Fitting a minibinder to a halobacterial output domain

How can a small helical protein hold a surface that is both charged and oily? This site, on a Halobacterial output domain-containing protein from Dolichocephalovirinae, sets acidic loops beside strands bearing tyrosines and aliphatic side chains. A binder must repay the cost of stripping water from the acids while covering the rest.

Target sequence: MAEVLNVEFHVLDAVDDAVDYLTTQTAAEARAQELYEATGERHVVEQVTYYATDRVVLAAFPPYPEEDEDL

Starting binder, 88 residues: SREERRKVRAVVRRATLTLHEAFSEILRRAARGEISIEEGERQLDDVVAEVIRAILESDLEEPVKERLVSRRRNRGERMKSPLRSLAS

The predicted pose of the binder on its target:
């Protein structure tokens, strides 16, 4: 399972340049709306996720046991 | 104009891709302990400088270049926060 190192929400202008960076989707959407209202140009909210690895375990032989806490 | 906007978009997209790929790799290596946080910040500064040089060498108008460069400097400083967070 890929571990997430960082998540960002970018607000892009009409030429795809990021003009603001926010930590939540809600904040980014509010900012994009504000910028649209101020400029009359479309703004886009984009999520950018940085993963720890591009490697994912697909299977193990023998299979890992089911998720358990201490018995 | 449409042609001017297309030129700006192309420069922006290349700058964004370069910085994203480099930052992604810097974060991974720092998280694995392959480089220190301080070395990660130095490498980030180097990538930002590379991207800024590419913008300055482009065929864009000076006010546009100034705006794009300023945004990259700001982005570079913002990127240090998640990098430093790896130490905690």

All structures and binding effects here are computed predictions rather than laboratory measurements. Each round edits the working design, the best so far, and is compared with it.

Q: Is the V12I, A31F, R32E, R75F variant worth pursuing for binding?

A: No, it is predicted to bind worse. Ile12 and Phe31 add packing, but Glu32 loses a hydrogen bond to the backbone of target Ala52. Phe75 keeps target Tyr21 while giving up bonds to Glu8 and Tyr50. The polar losses may outweigh the gains.

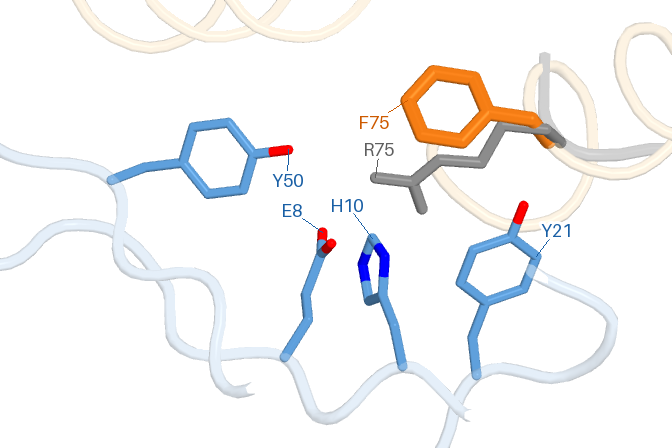
R75F near target Glu8, Tyr21 and Tyr50, with the old side chain gray, the new one orange and target residues blue. Throughout, dashed lines are the polar contacts of just the one model drawn; the discussion ignores those that don't recur across predictions.

Q: Do A31D and R72I push affinity up or down?

A: Far down, in the prediction. Asp31 puts a charge against the target's oily Leu5, and Ile72 abandons helix 3's salt bridge to target Asp17. Either could be costly.

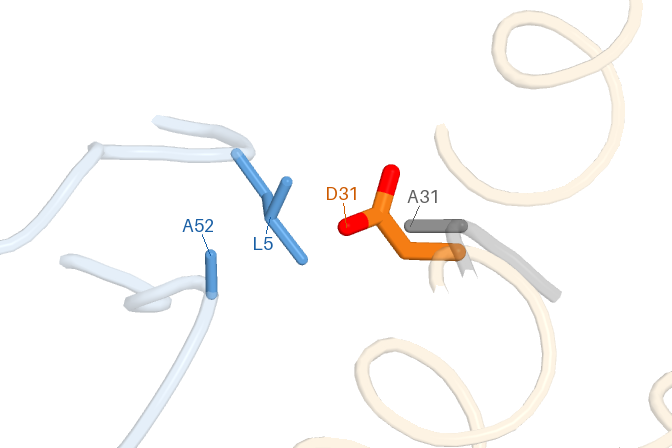
A31D beside target Leu5 and Ala52.

Q: Does binding get worse or better with R32W and R72T?

A: Much worse, most likely. Trp32 only grazes target Ala52, where arginine made a hydrogen bond, and Thr72 loses target Asp17. Both rounds that replace Arg72 suggest its charge matters, though neither isolates it.

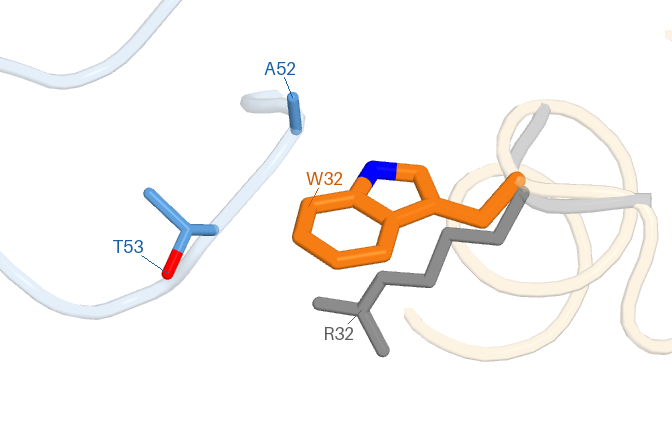
R32W near target Ala52 and Thr53.

Q: Are F23Y and R71L worth pursuing?

A: No, predicted binding is far worse. Phe23 originally rests on target Tyr50, and Arg71 pairs with target Asp13 and Asp17. The variant cannot be placed reliably, so its contacts offer no explanation.

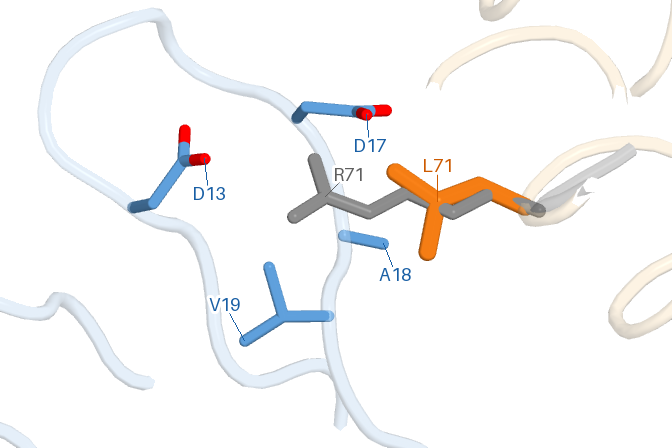
R71L overlaid on the earlier pose, near target Asp13, Asp17 and Val19.

Q: Which way do R9W and R71Y move affinity?

A: Sharply down, as modelled, with the binding position uncertain. Arg9 normally bonds to target Asp16 and the Ala14 backbone. Swapping both arginines for neutral rings plausibly weakens attraction to this acidic loop.

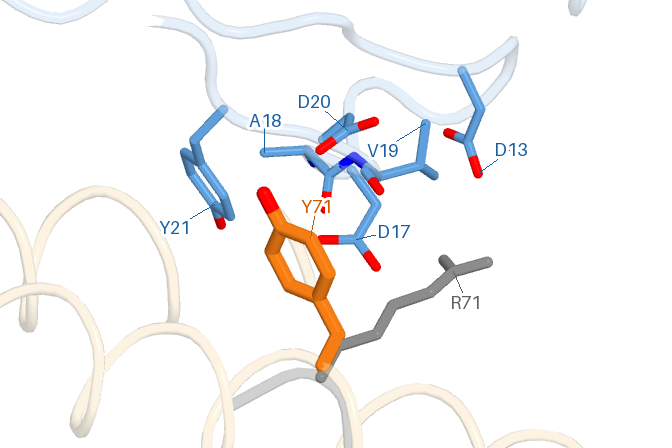
R9W's companion edit R71Y overlaid on the earlier pose, near target Asp13, Asp17 and Val19.

Q: Is binding worse or better with R5F, F23M, L27V and R28D?

A: Far worse, by prediction, and no dependable arrangement emerges. These helix 1 edits remove Arg5, which pairs with target Glu41, alter two residues covering target Tyr50, and reverse the charge of Arg28, which bonds to the target's Tyr51 backbone.

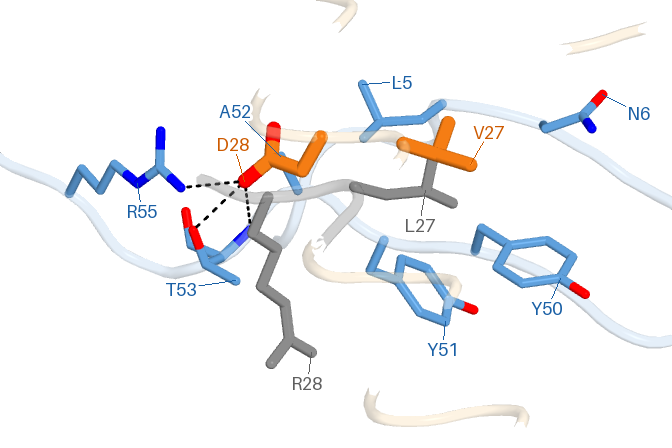
R28D and L27V near target Leu5, Tyr50, Tyr51 and Ala52.

Q: Is the T16R, R71L, R78H, A87V variant worth pursuing?

A: Yes, it is predicted to bind better, and all four edits enter the working design. Where Thr16 made no lasting contact, Arg16 reaches target His10, Glu46 and the Asp16 backbone. Leu71 trades salt bridges for packing on target Asp17 and Val19, while binder Arg67 takes over target Asp13. His78 gives up bonds to target Asp20 and Tyr21 but lies against Glu8 and Tyr21. Val87 stays clear of the target. No edit earns sole credit, but leucine at 71 is evidently tolerable in this company.

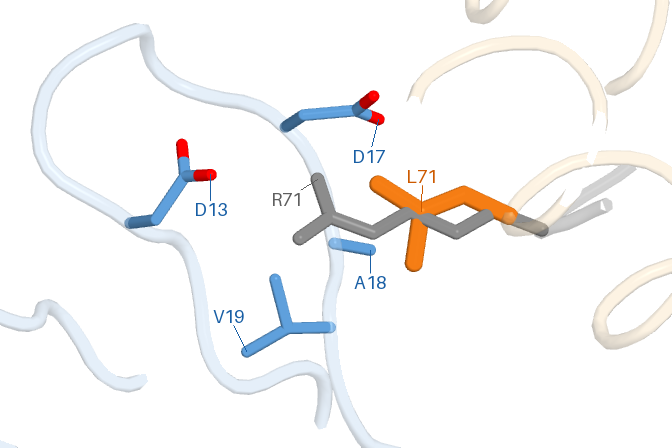
R71L beside target Asp13, Asp17 and Val19.

Q: Do N74Q and M79H send affinity up or down?

A: Well down, the prediction says. Neither helix 3 position held the target before, and His79 only brushes target Glu8 and Tyr50. The contacts leave the drop unexplained.

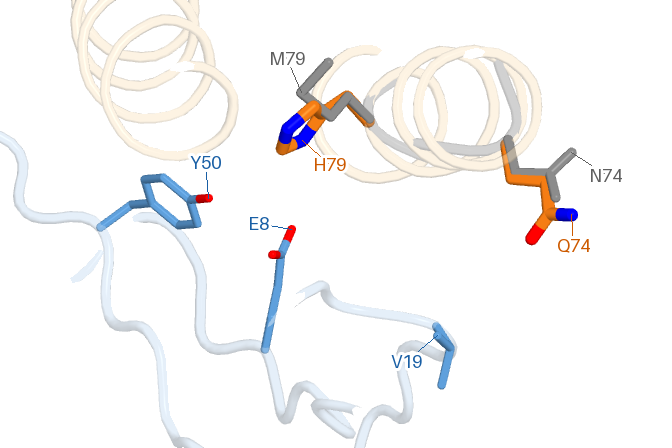
M79H and N74Q near target Glu8, Val19 and Tyr50.

Q: Does binding worsen or improve with R9N, V12P, R16Y and L71V?

A: It is expected to worsen greatly, and the complex becomes uncertain. Two arginines that bond to the target disappear, and both residues packing on target Asp17 change. Proline may also disrupt helix 1.

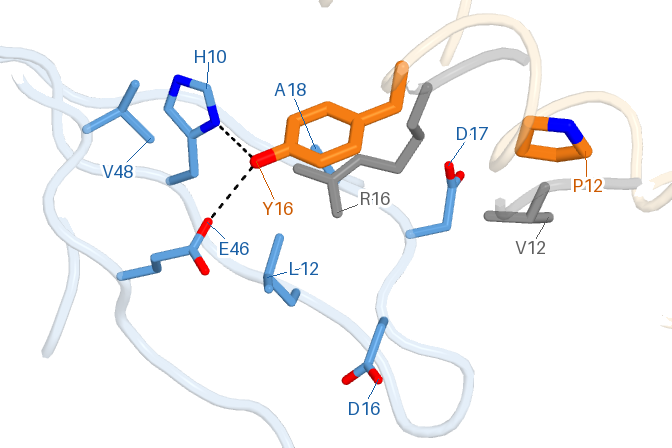
R16Y and V12P near target His10, Asp16, Asp17 and Glu46.

Q: Do R16T, H20T, A31V and L68I merit pursuing?

A: No, computed binding is far worse. Thr16 forfeits all the arginine's bonds, and Thr20 scarcely reaches target Tyr50, where histidine packed. Val31 and Ile68 keep much the same contacts, so suspicion falls on the two shortened side chains.

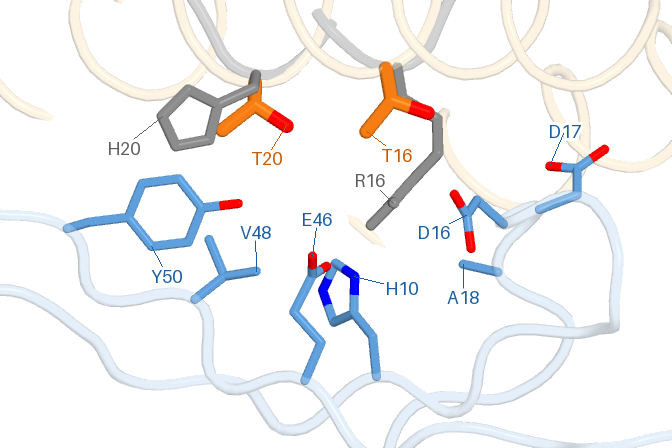
R16T and H20T near target His10, Glu46 and Tyr50.

Q: Is affinity pushed up or down by H20E and L68W?

A: Down a long way, as computed. Glu20 hydrogen-bonds to target Tyr50 instead of packing on it, and binder Arg16 loses target His10. Trp68, like leucine, just skims target Asp17. Another acid may be unwelcome on this acidic surface.

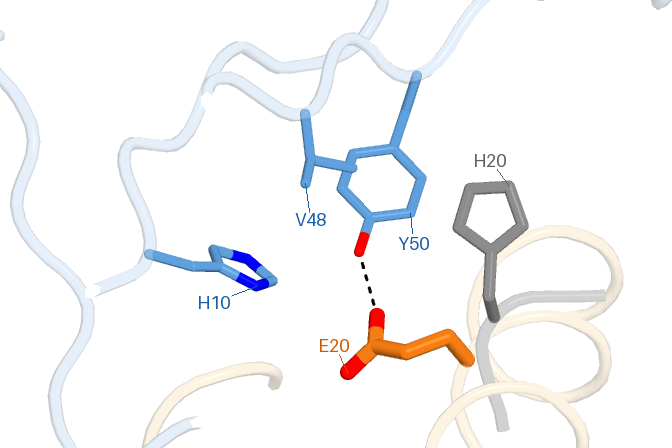
H20E beside target His10, Val48 and Tyr50.

Q: Do F23Q and L71M make binding worse or better?

A: Much worse, in all likelihood. Met71 keeps leucine's partners, target Asp17 and Val19. Gln23 still packs on target Tyr50 and adds a hydrogen bond, which perhaps cannot replace a nonpolar ring.

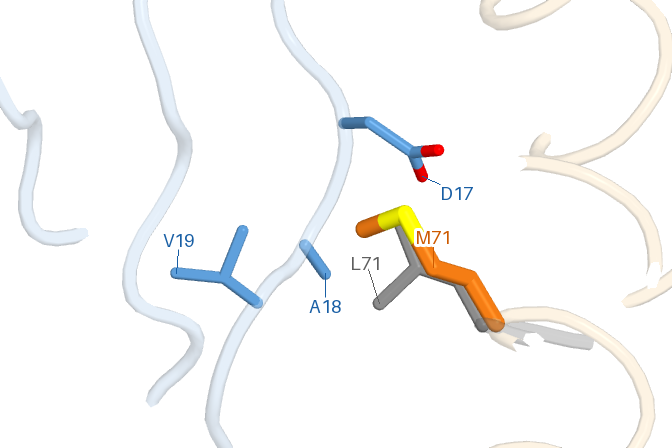
L71M beside target Asp17, Ala18 and Val19.

Q: Is the S24T, S70Q variant worth taking further?

A: Yes, predicted binding improves, and both edits join the working design. Thr24 touches target Tyr50 less than serine did, and position 70 has no lasting contact either way. The contacts do not explain the gain.

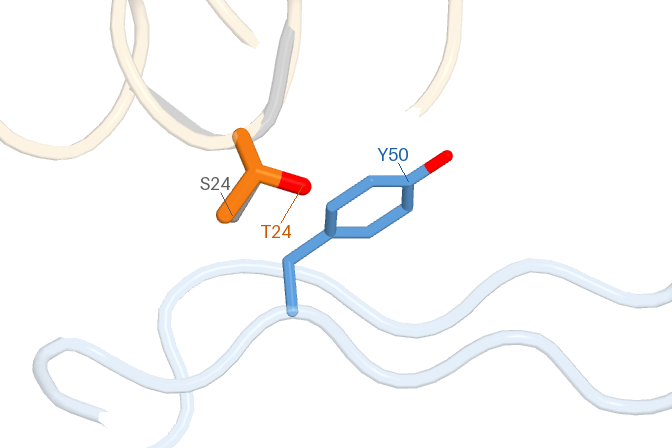
S24T beside target Tyr50.

Q: Will V8S, R16H, R67K and R75H raise or lower affinity?

A: Lower it greatly, the prediction indicates. Ser8 and Lys67 keep their target partners, Val15 and Asp13. His16 exchanges arginine's network for target Asp17 alone, possibly for lack of reach and charge, and His75 retains only target Tyr21.

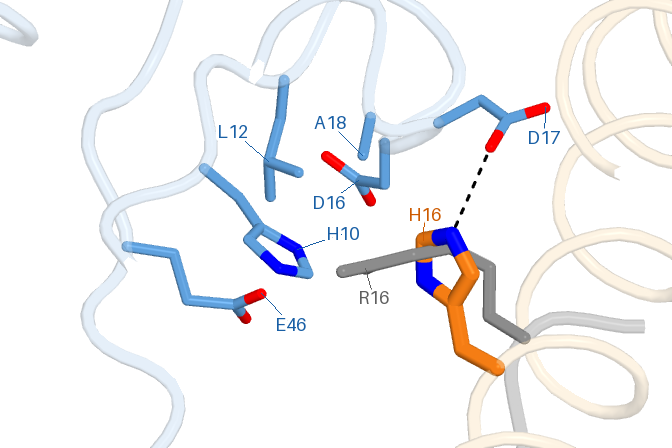
R16H near target His10, Asp17 and Glu46.

Q: Is binding worse or better with R32H and N74Q?

A: Worse, most likely. Arg32 by now only grazes target Ala52, as does His32, and Gln74 brushes target Val19. Such faint contacts give no clear reason.

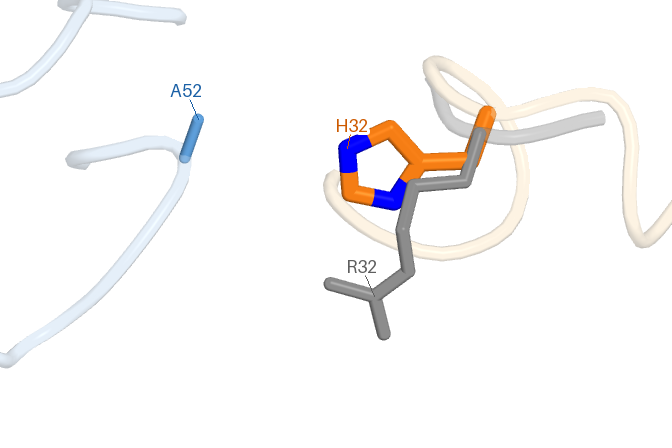
R32H beside target Ala52.

Q: Are D46A and R75A worth pursuing for binding?

A: Not for binding, which is predicted to be about unchanged, so the working design stands. Binder position 46, in helix 2, makes no lasting contact. Ala75 loses bonds to target Glu8 and Tyr50 and most contact with Tyr21, but binder His78 gains a hydrogen bond to Glu8, perhaps compensating. A well-connected residue can be dispensable, which cautions against blaming position 75 for earlier losses.

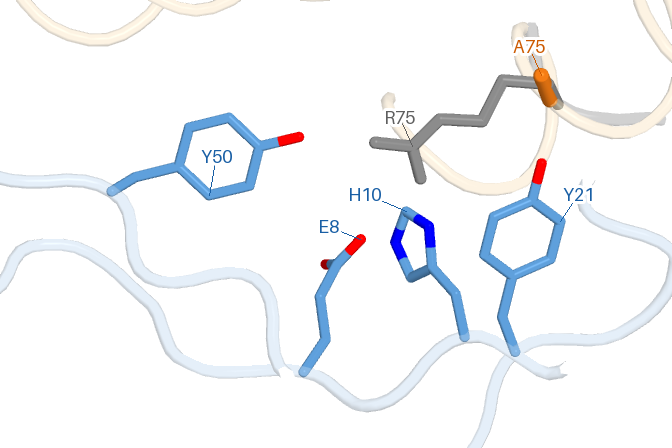
R75A near target Glu8, Tyr21 and Tyr50.

Q: Do R5V, V12I, R16M and F23H move affinity up or down?

A: Steeply down, as modelled. Val5 loses target Glu41, and uncharged Met16 loses all the arginine's bonds. Ile12 adds packing on target Val15, and His23 a hydrogen bond to target Tyr50, apparently without making up the difference.

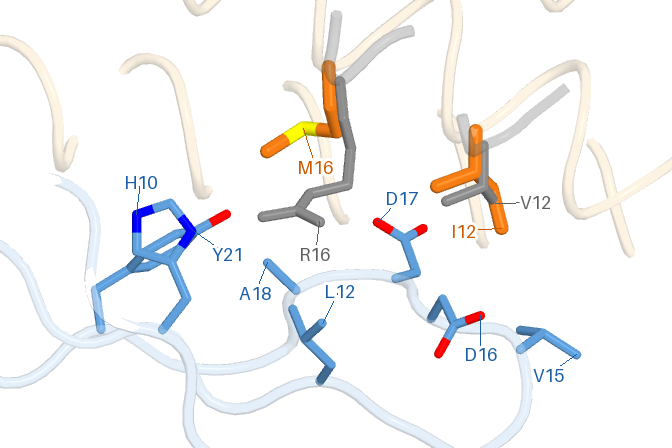
R16M and V12I near target His10, Val15, Asp16 and Asp17.

The best design overall carries T16R, S24T, S70Q, R71L, R78H and A87V. It is predicted to bind far better than the start, with a confidently modelled interface.

Final sequence: SREERRKVRAVVRRARLTLHEAFTEILRRAARGEISIEEGERQLDDVVAEVIRAILESDLEEPVKERLVQLRRNRGEHMKSPLRSLVS

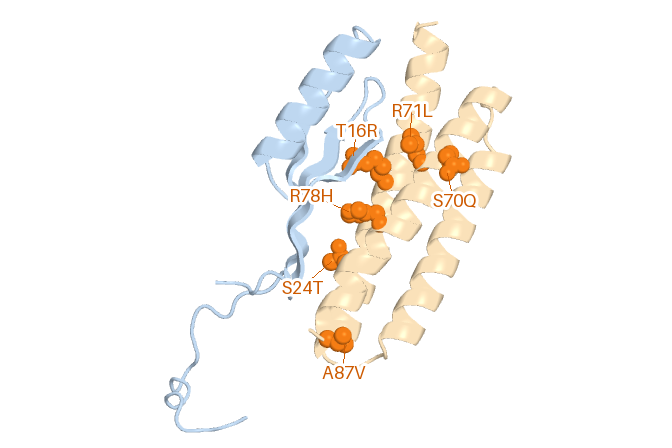
The final complex, with the target pale blue, the binder pale orange and side chains that differ from the start as orange spheres.

The predictions favor long, positive side chains facing the target's acidic loops: binder Arg5 at Glu41, Arg9 at the Ala14 backbone, Arg28 at Asp54, Arg67 at Asp13 and Arg72 at Asp17. Binder Arg16, linking target His10, Asp16 and Glu46, looks especially valuable, since every variant replacing it fares far worse, though always alongside other edits.

Elsewhere they favor close packing: binder His20, Phe23 and Leu27 over target Tyr50, a small nonpolar residue at 31 against Leu5, Leu71 on Val19 and His78 on Tyr21. Binder Arg75 appears negotiable. They argue against adding acids at the interface, removing the arginines at 16 or 72, and trading Phe23 for a more polar residue merely to gain a hydrogen bond.